This is a talk about one target, a Fervidolysin-like N-terminal prodomain domain-containing protein from Neocallimastigaceae: MNFGLDQPKISETEYSPSTLIIFVDSNIGKDDLKKAIEEYQAEVIYDYNSFNSMAIKIPSGKTIEEAIQYFQNVKGVIMVNRDQKSQLF
The starting binder is a nanobody, numbered, like the target, straight along the chain: QVQLQESGGGLVQAGGSLRLSCTYSGQESSILLVGWFRQAPGKERETVATILAGLAFMQYADAVKGRFTISRDNAKDTVYLEMNSLKPEDTAVYYCASVGFGKYHSDTENWGQGTQVTVSS

Predicted structure:
């Protein structure tokens, strides 16, 4: 069952392990996050203006854990979430 | 694709209360962020409240803090907006919207049709 390919909690093989959803404090805004994305050479997938958040793809050669740590330290960022179905209630 | 339906709008006197409901369907367990938005005549649409499902993480506009509460009932696939101490300036069309992650992250924001809230003096 643990084939490393597809686990029950994991349609994880159905999504990019390189995608993060990042949430920003609405009072601070997304300017610093946008600069950080450019500096990290990440790709913007979606800009959710109505939700003060962005979906990004991390660059090749970076781990998801490194990217989370990087973006967690950006001013205004309040949540960095992985792109997994298991993130729903 | 996610389908959203708002309900619970209506006419209420200032100081009153109202509960809006946003019921969603069409996607299994991919909806992660849901929000309530409003648009008054002649104004741009503005965020009222958002909730990140599964983490009890909520954000509110300053104008509604302490008066409005967003919540979710997972068993009913419904997000609520409890509106208390209503003011005439809360008069607007209220919309719910959602975004998801995972295999649905390529979807854009999904919006309901809106429900009118009118607060009379």
């Amino acid at each position: 069952m643990n084939f490393g390919l597809d686990q029950p909690k994991i349609s994880e093989t159905e999504y990019s392990p390189s995608t993060l959803i990042i949430f920003v404090d609405s009072n601070i805004g997304k300017d610093d996050l946008k600069k950080a994305i450019e500096e990290y050479q990440a790709e913007v997938i979606y800009d959710y203006n109505s939700f003060n958040s962005m979906a990004i793809k991390i660059p090749s050669g970076k781990t998801i854990e490194e990217a989370i740590q990087y973006f967690q330290n950006v001013k205004g960022v309040i949540m960095v979430n992985r792109d997994q179905k298991s993130q729903l209630f | 694709q996610v389908q959203l339906q708002e309900s619970g709008g209506g006419l209420v006197q200032a100081g009153g209360s109202l509960r809006l409901s946003c019921t969603y369907s069409g996607q299994e367990s991919s909806i992660l962020l849901v929000g309530w938005f409003r648009q008054a005549p002649g104004k741009e649409r503005e965020t009222v409240a958002t909730i990140l499902a599964g983490l009890a993480f909520m954000q509110y506009a300053d104008a509604v803090k302490g008066r409005f509460t967003i919540s979710r009932d997972n068993a009913k696939d419904t997000v609520y907006l409890e509106m208390n101490s209503l003011k005439p300036e809360d008069t607007a069309v209220y919309y719910c919207a959602s975004v998801g992650f995972g295999k649905y992250h390529s979807d854009t924001e999904n919006w309901g049709q809106g429900t009118q809230v009118t607060v009379s003096s």
The structures and binding effects described here may be plausible, but all of them are computed and none has been measured.

We begin with three mutations: L32F in the first binding loop, CDR1, and G100A and F101V in the third, CDR3. By the model, this variant is about as likely to bind as the start, so the start remains the baseline. In the baseline, Leu32 only grazes the target's Gln87 and Leu88, and Phe32 finds nothing steady. Phe101 lies on the target's Ile21 and Asp83; Val101 keeps Ile21 and trades Asp83 for Tyr48. Ala100 comes near Tyr48, where Gly100 had no partner. The binder also shifts, and Ala97 and Glu109 lose their packing on the target's Phe51. Perhaps the result holds level because valine, though smaller, is still nonpolar against Ile21.

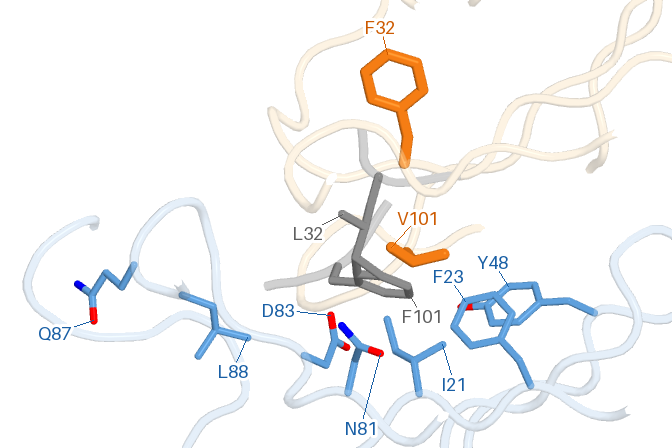
L32F and F101V, with the old side chains in gray, the new ones in orange and target residues including Ile21, Tyr48, Asp83 and Leu88 in blue. Only one of the repeated predictions is pictured each time, with dashes for its possible hydrogen bonds; the description keeps to bonds found in a majority of the models.

The next round turns to CDR2, the second loop, with A53T and G54E. The model sees no real change in the likelihood of binding, and the baseline stays. Ala53 sits at the edge, close to the target's Gln87, and Thr53 loses even that. Position 54 has no steady partner as glycine or as glutamate. The pose moves a little, but these side chains have little to gain or lose here.

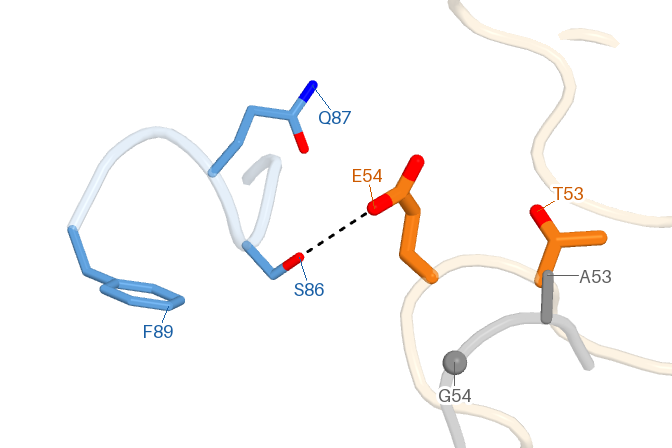
A53T and G54E, shown with the target's Ser86, Gln87 and Phe89.

Now G35S, at the end of CDR1, together with A53L in CDR2. Again the variant is neither more nor less likely to bind, by the model, and nothing is carried forward. Gly35 lies beside the target's Phe51, and Ser35 makes fuller contact with that ring. Meanwhile Thr50 of the binder lets go of Phe51, and Leu53 finds no steady partner. The gain and the loss may simply offset each other.

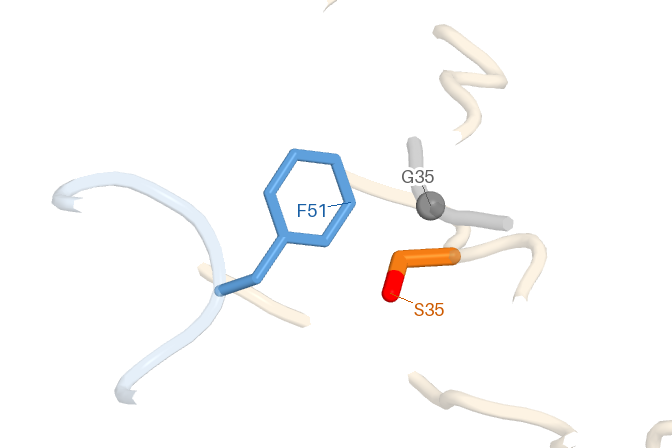
G35S, shown beside the target's Phe51.

Four mutations come next: S30R in CDR1, and G102V, S106T and D107V in CDR3. The verdict is level once more, so the baseline is unchanged. All four original residues sit at the rim: Ser30 near the target's Leu88, Gly102 near Gln84, Ser106 near Tyr46, and Asp107 near Tyr46 and Tyr48. The variant's placement is too uncertain to read new contacts from, so the contacts can't explain the result.

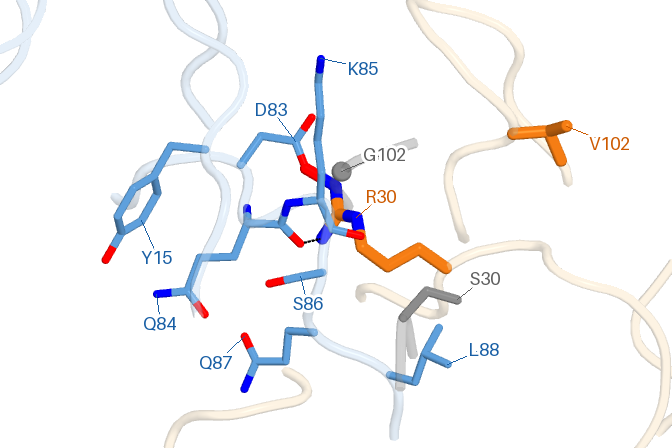
S30R and G102V, shown with target residues including Asp83, Gln84, Lys85 and Leu88.

We return to position 35 with G35Y, paired with T108M in CDR3. This variant is less likely to bind, by the model, and is set aside. Gly35 is close to the target's Phe51, while Thr108 has no steady contact. The new pose can't be trusted in detail, but tyrosine is far larger than glycine, and crowding near Phe51 is a reasonable suspicion.

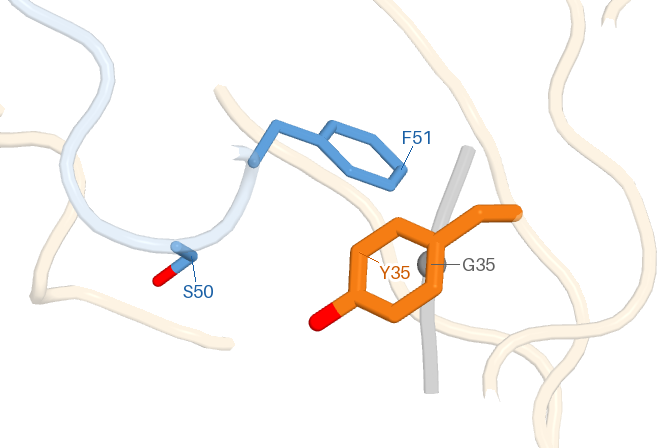
G35Y, shown with the target's Ser50 and Phe51.

The following round combines E28G in CDR1, F57R in CDR2, and H105D and D107V in CDR3. By the model it is much more likely to bind, and it becomes the baseline. Position 28 touches nothing steady before or after. Phe57 packs on the target's Ile78; Arg57 keeps that contact and adds a salt bridge to Asp25. His105 only brushes Ile45, Tyr46 and Asp83. The side chain of Asp105 hydrogen-bonds to Thr19 and to the backbone of Ser18 and Thr19, although its negative charge sits close to Asp83. Val107 packs on Ile21, Tyr46 and Ala55, where Asp107 merely came near two tyrosines. The whole binder shifts, bringing Leu32 onto Phe23 and Asn81. Pairing Arg57 with an opposite charge probably helps, but the four mutations can't be separated.

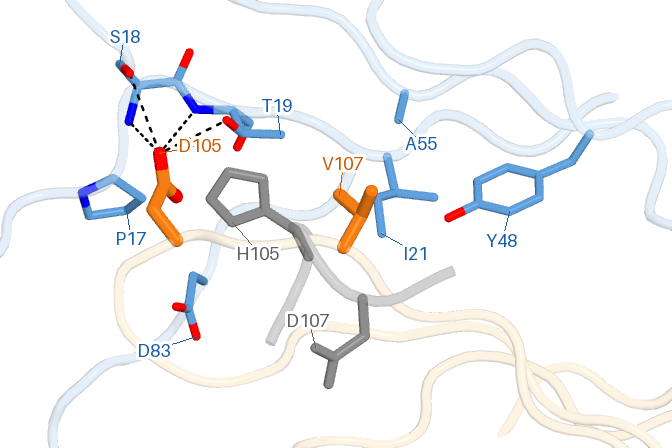
H105D and D107V, with the old binder laid onto the new pose and the target's Pro17, Ser18, Thr19, Ile21 and Ala55 among the residues drawn.

On this new baseline, two aromatic mutations are tried: L32W in CDR1 and F101Y in CDR3. The variant is much less likely to bind, by the model, so the baseline stands. Leu32 now packs on the target's Ile21, Phe23 and Asn81, and Phe101 covers a strip from Thr19 and Ile21 to Asn81, Arg82 and Asp83. No reliable pose shows what replaces those contacts. Tryptophan's extra bulk may not fit where leucine sits.

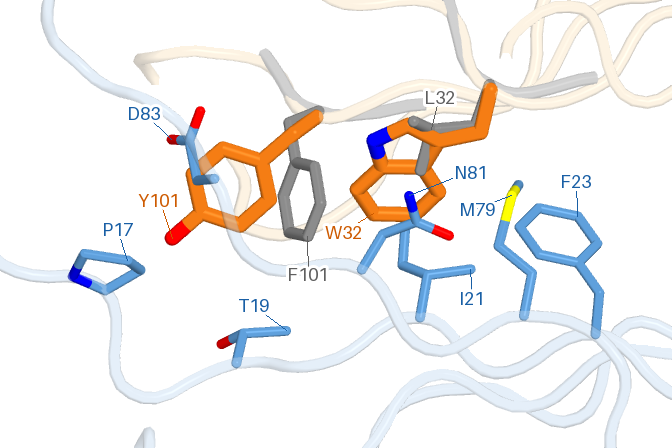
L32W and F101Y, with the variant laid onto the earlier design's pose near the target's Thr19, Ile21, Phe23, Asn81 and Asp83.

Next come L33A in CDR1 and, once more, G54E in CDR2. This time the pair is more likely to bind, by the model, and is carried forward. Ala33 still packs on the target's Phe23 and Phe51, as Leu33 did, and Glu54 now comes near Met79 and Asn81. The pose shifts: Thr50 regains Phe51, while Gln59 loses its hydrogen bond to the backbone of Val24. Perhaps a small nonpolar residue is all that position 33 needs, though the round doesn't isolate it.

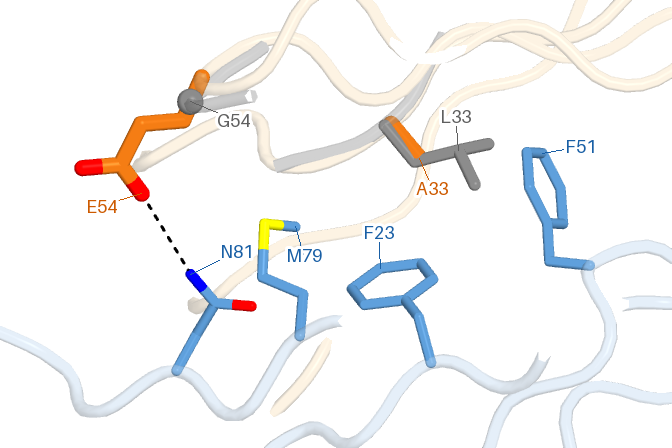
L33A and G54E, shown with the target's Phe23, Phe51, Met79 and Asn81.

The baseline now takes V34L in CDR1, L55T in CDR2 and T108E in CDR3. The model calls the result more likely to bind, and all three are kept. Leu34 stays just beside the target's Phe51, as Val34 was. Thr55 only skims Met79, where Leu55 packed. Glu108 sits near Tyr48 but gives up the backbone hydrogen bond that Thr108 made there. Elsewhere, Gln59 recovers its bond to the backbone of Val24. At the mutated positions contact is mostly lost, so the contacts don't really explain the gain.

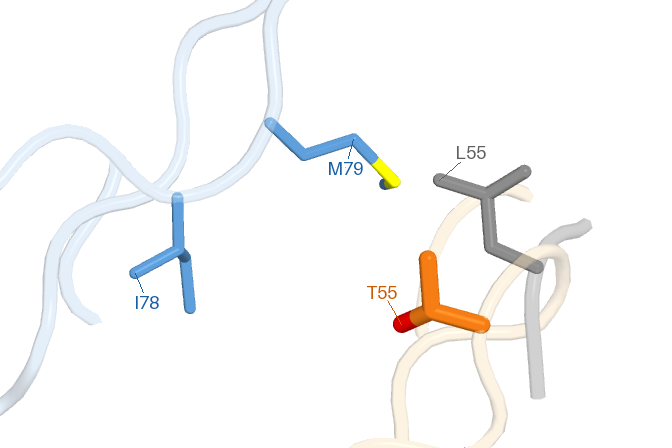
L55T, shown with the target's Ile78 and Met79.

A broader change follows: L32Q and L34G in CDR1, L52Y in CDR2 and F101K in CDR3. The variant comes out much less likely to bind, by the model, and the baseline holds. Leu32 packs on the target's Ile21, Phe23 and Asn81; Leu52 on Phe23, Ile78 and Met79; Phe101 on the strip from Thr19 to Asp83. Leu34 is only near Phe51. The new contacts can't be read with confidence. A likely reason is that polar glutamine and charged lysine suit this largely nonpolar surface poorly.

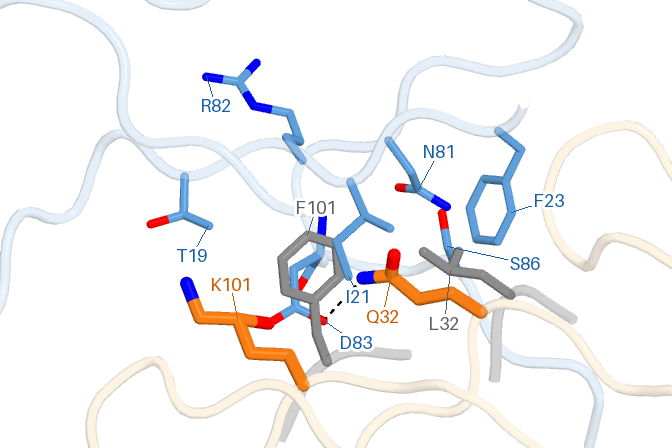
L32Q and F101K, shown with the target's Thr19, Ile21, Phe23, Asn81, Arg82 and Asp83 among others.

The tip of CDR3 is next, with G102Q, K103E and Y104G. This one is less likely to bind, by the model, and is dropped. Glu103 gains a salt bridge to the target's Lys85, where Lys103 had no steady partner. Gln102 stays near Asp83. Tyr104 had packed on Ile10 and Tyr15, with a backbone hydrogen bond to Tyr15, and Gly104 loses all of it; Asp105 also lets go of Tyr15. The new charge pair evidently isn't enough, and which mutation costs most remains open.

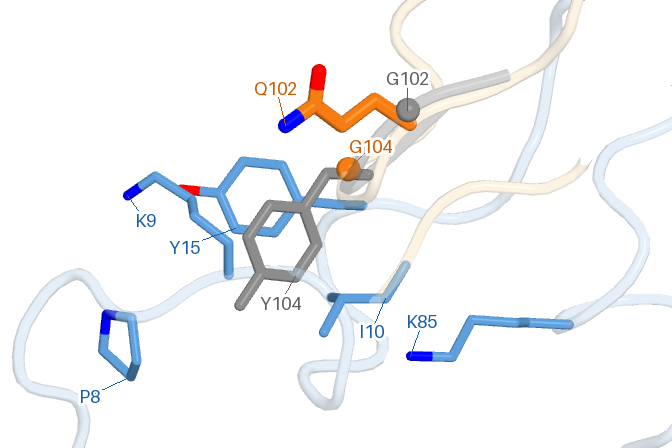
G102Q and Y104G, shown with the target's Pro8, Lys9, Ile10, Tyr15 and Lys85.

Position 35 comes back as G35L, now with A97G at the base of CDR3. By the model, binding becomes much less likely, so neither is adopted. Leu35 does pack on the target's Ser50 and Phe51, but Phe37 loses both of those residues and Thr50 loses Phe51. Ala97 packed on Phe51 too, and Gly97 hardly reaches it. Leucine's size may push its neighbors off the ring.

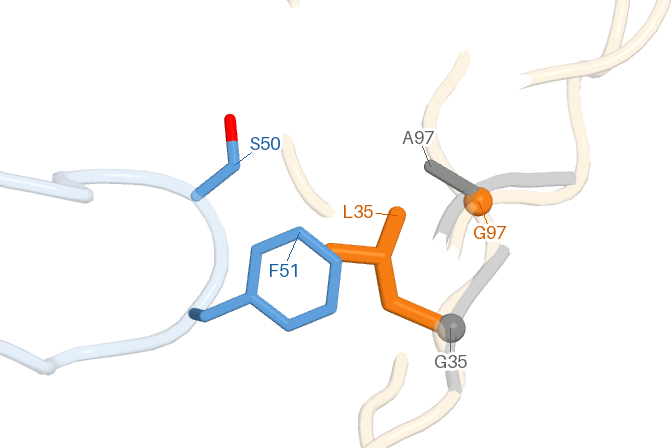
G35L and A97G, shown with the target's Ser50 and Phe51.

Two CDR3 mutations follow, V99L and Y104P. The variant is more likely to bind, by the model, and becomes the baseline. Val99 packs on the target's Ile21, Tyr48 and Phe51; Leu99 keeps them all and adds Phe23. Pro104 gives up Ile10 and Tyr15 and hovers near Asp83 and Ser86. So losing the Tyr104 contacts isn't, by itself, enough to explain the earlier drop with Y104G. Asp105 gains a backbone hydrogen bond to Thr19 and no longer sits so close to the like charge of Asp83. Leucine's greater nonpolar reach may contribute, but the two mutations came together.

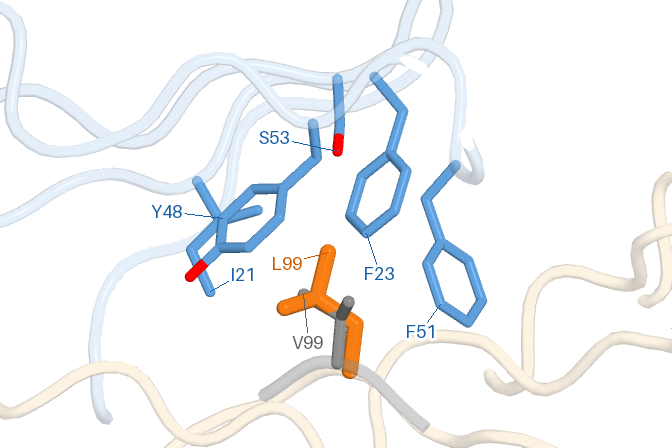
V99L, shown with the target's Ile21, Phe23, Tyr48, Phe51 and Ser53.

Now S30G and L32I in CDR1, R57M in CDR2 and L99Q in CDR3. Together they make binding much less likely, by the model, and the baseline stays. Ser30 was near the target's Asp83 and Lys85; Gly30 is near only Gln84. Ile32 keeps Phe23 but loses Ile21 and Asn81. Met57 still packs on Ile78 without the salt bridge to Asp25. Gln99 gains a hydrogen bond to Ser53 but leaves Ile21 and Phe23. Gly28 and Gly102 also lose their backbone hydrogen bonds to Lys85. Losing a charge pair and nonpolar contact together plausibly hurts, in shares we can't assign.

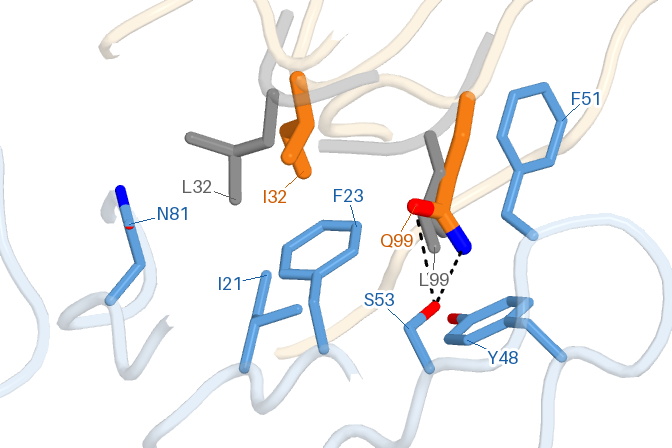
L32I and L99Q, shown with the target's Ile21, Phe23, Tyr48, Phe51, Ser53 and Asn81.

The next variant brings back G35L in CDR1 and L52Y in CDR2, and adds F101L in CDR3. It is much less likely to bind, by the model, and the baseline is untouched. Gly35 sits by the target's Phe51, Leu52 packs on Phe23, Ile78 and Met79, and Phe101 on Thr19, Ile21, Arg82 and Asp83. The variant's own contacts are too uncertain to describe. Extra size at positions 35 and 52 is a fair suspect, since both mutations have already appeared in weaker variants.

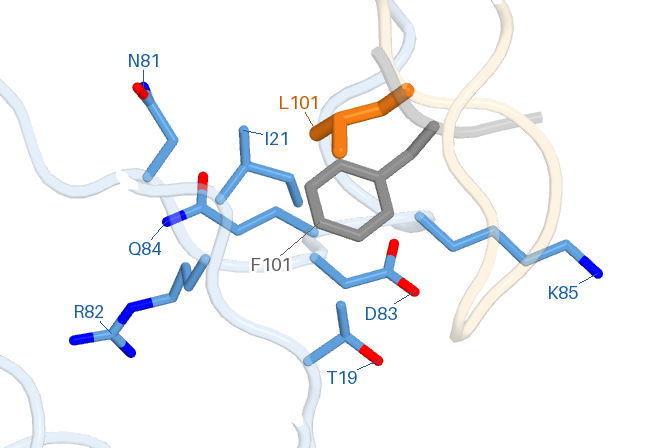
F101L, shown with target residues including Thr19, Ile21, Asn81, Arg82 and Asp83.

Two glycines in CDR3 change next: G100A and G102P. Binding is again much less likely, by the model, and both are left out. Gly100 was near the target's Ile21, and Ala100 has no steady contact. Gly102 made a backbone hydrogen bond to Lys85; Pro102 only comes near Ser86. Gly28 loses its own backbone bond to Lys85, and Leu99 slips off Ile21. New hydrogen bonds from Glu54, Asp105 and Val107 don't rescue the prediction. Proline is less able than glycine to form backbone hydrogen bonds, which may be part of the cost.

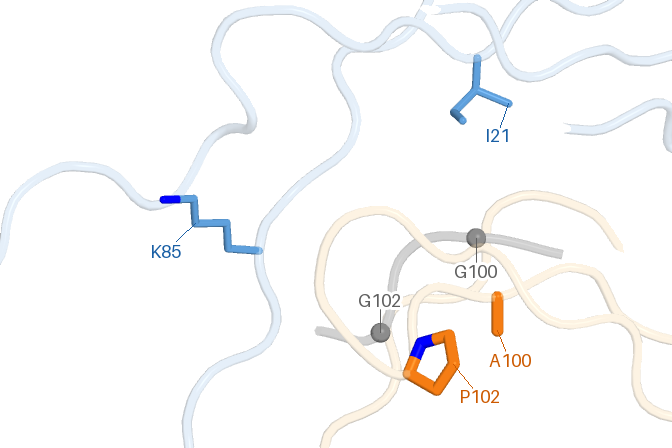
G100A and G102P, shown with the target's Ile21 and Lys85.

Then come S30A and A33T in CDR1, L52M in CDR2 and L99I in CDR3. The model makes this variant much less likely to bind, and the baseline is kept. Ala30 loses its nearness to the target's Asp83 and Lys85. Thr33 still packs on Phe23 and Phe51, and Met52 still packs on Phe23, Ile78 and Met79. Ile99 drops Ile21 but keeps Phe23, Tyr48 and Phe51, while Thr50 loses Phe51. These are modest changes for so large a predicted drop, and the contacts don't account for it.

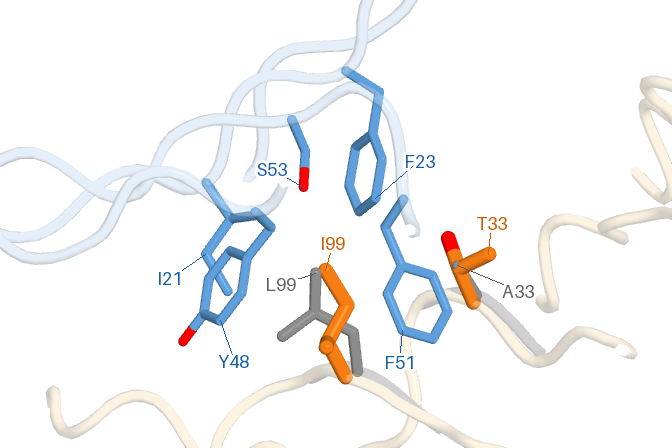
A33T and L99I, shown with the target's Ile21, Phe23, Tyr48, Phe51 and Ser53.

That was the last round, so the best design overall is the one that brought in V99L and Y104P, much more likely to bind than the start, by the model: QVQLQESGGGLVQAGGSLRLSCTYSGQGSSILALGWFRQAPGKERETVATILAETARMQYADAVKGRFTISRDNAKDTVYLEMNSLKPEDTAVYYCASLGFGKPDSVEENWGQGTQVTVSS

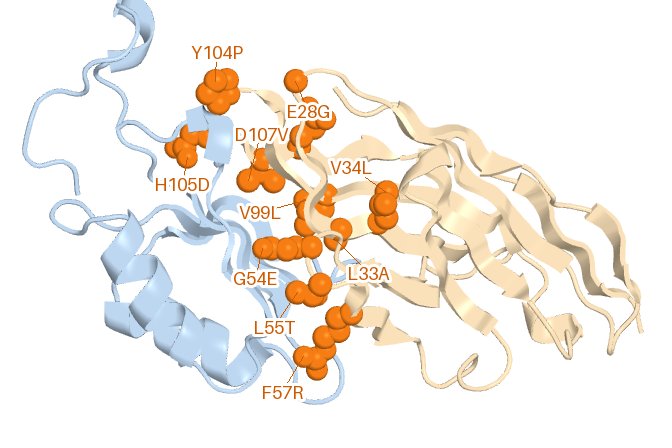
The whole final complex, with the target in pale blue, the binder in pale orange and the side chains that differ from the start as orange spheres.

So what does this target want from a binder? The predictions favor a nonpolar core against the target's Ile21, Phe23, Phe51, Ile78 and Met79. Leucines at 32, 52 and 99 and phenylalanine at 101 carry it. On the improved designs, every replacement tried at 32, 52 or 101 falls in a much weaker variant, as do glutamine and isoleucine at 99. Those mutations always came in company, so no single swap is proven guilty.

Around that core, the predictions favor small residues near Phe51: alanine at 33 and glycine at 35. Serine at 35 makes no difference early on, but tyrosine and leucine appear only in weaker variants, so bulk there is best avoided.

At the edges, they favor matched polarity. Arg57 pairs with the target's Asp25, and Asp105 hydrogen-bonds around Ser18 and Thr19. Both arrive with the largest predicted gain, though not alone. Gly102 is worth keeping for its backbone bond to Lys85: proline and glutamine there both come with losses, while valine was neutral in the starting pose. Position 104 looks freer, since its tyrosine contacts can go without harm when proline replaces it alongside V99L. And a new salt bridge, like the one from Glu103, is no guarantee of a better prediction.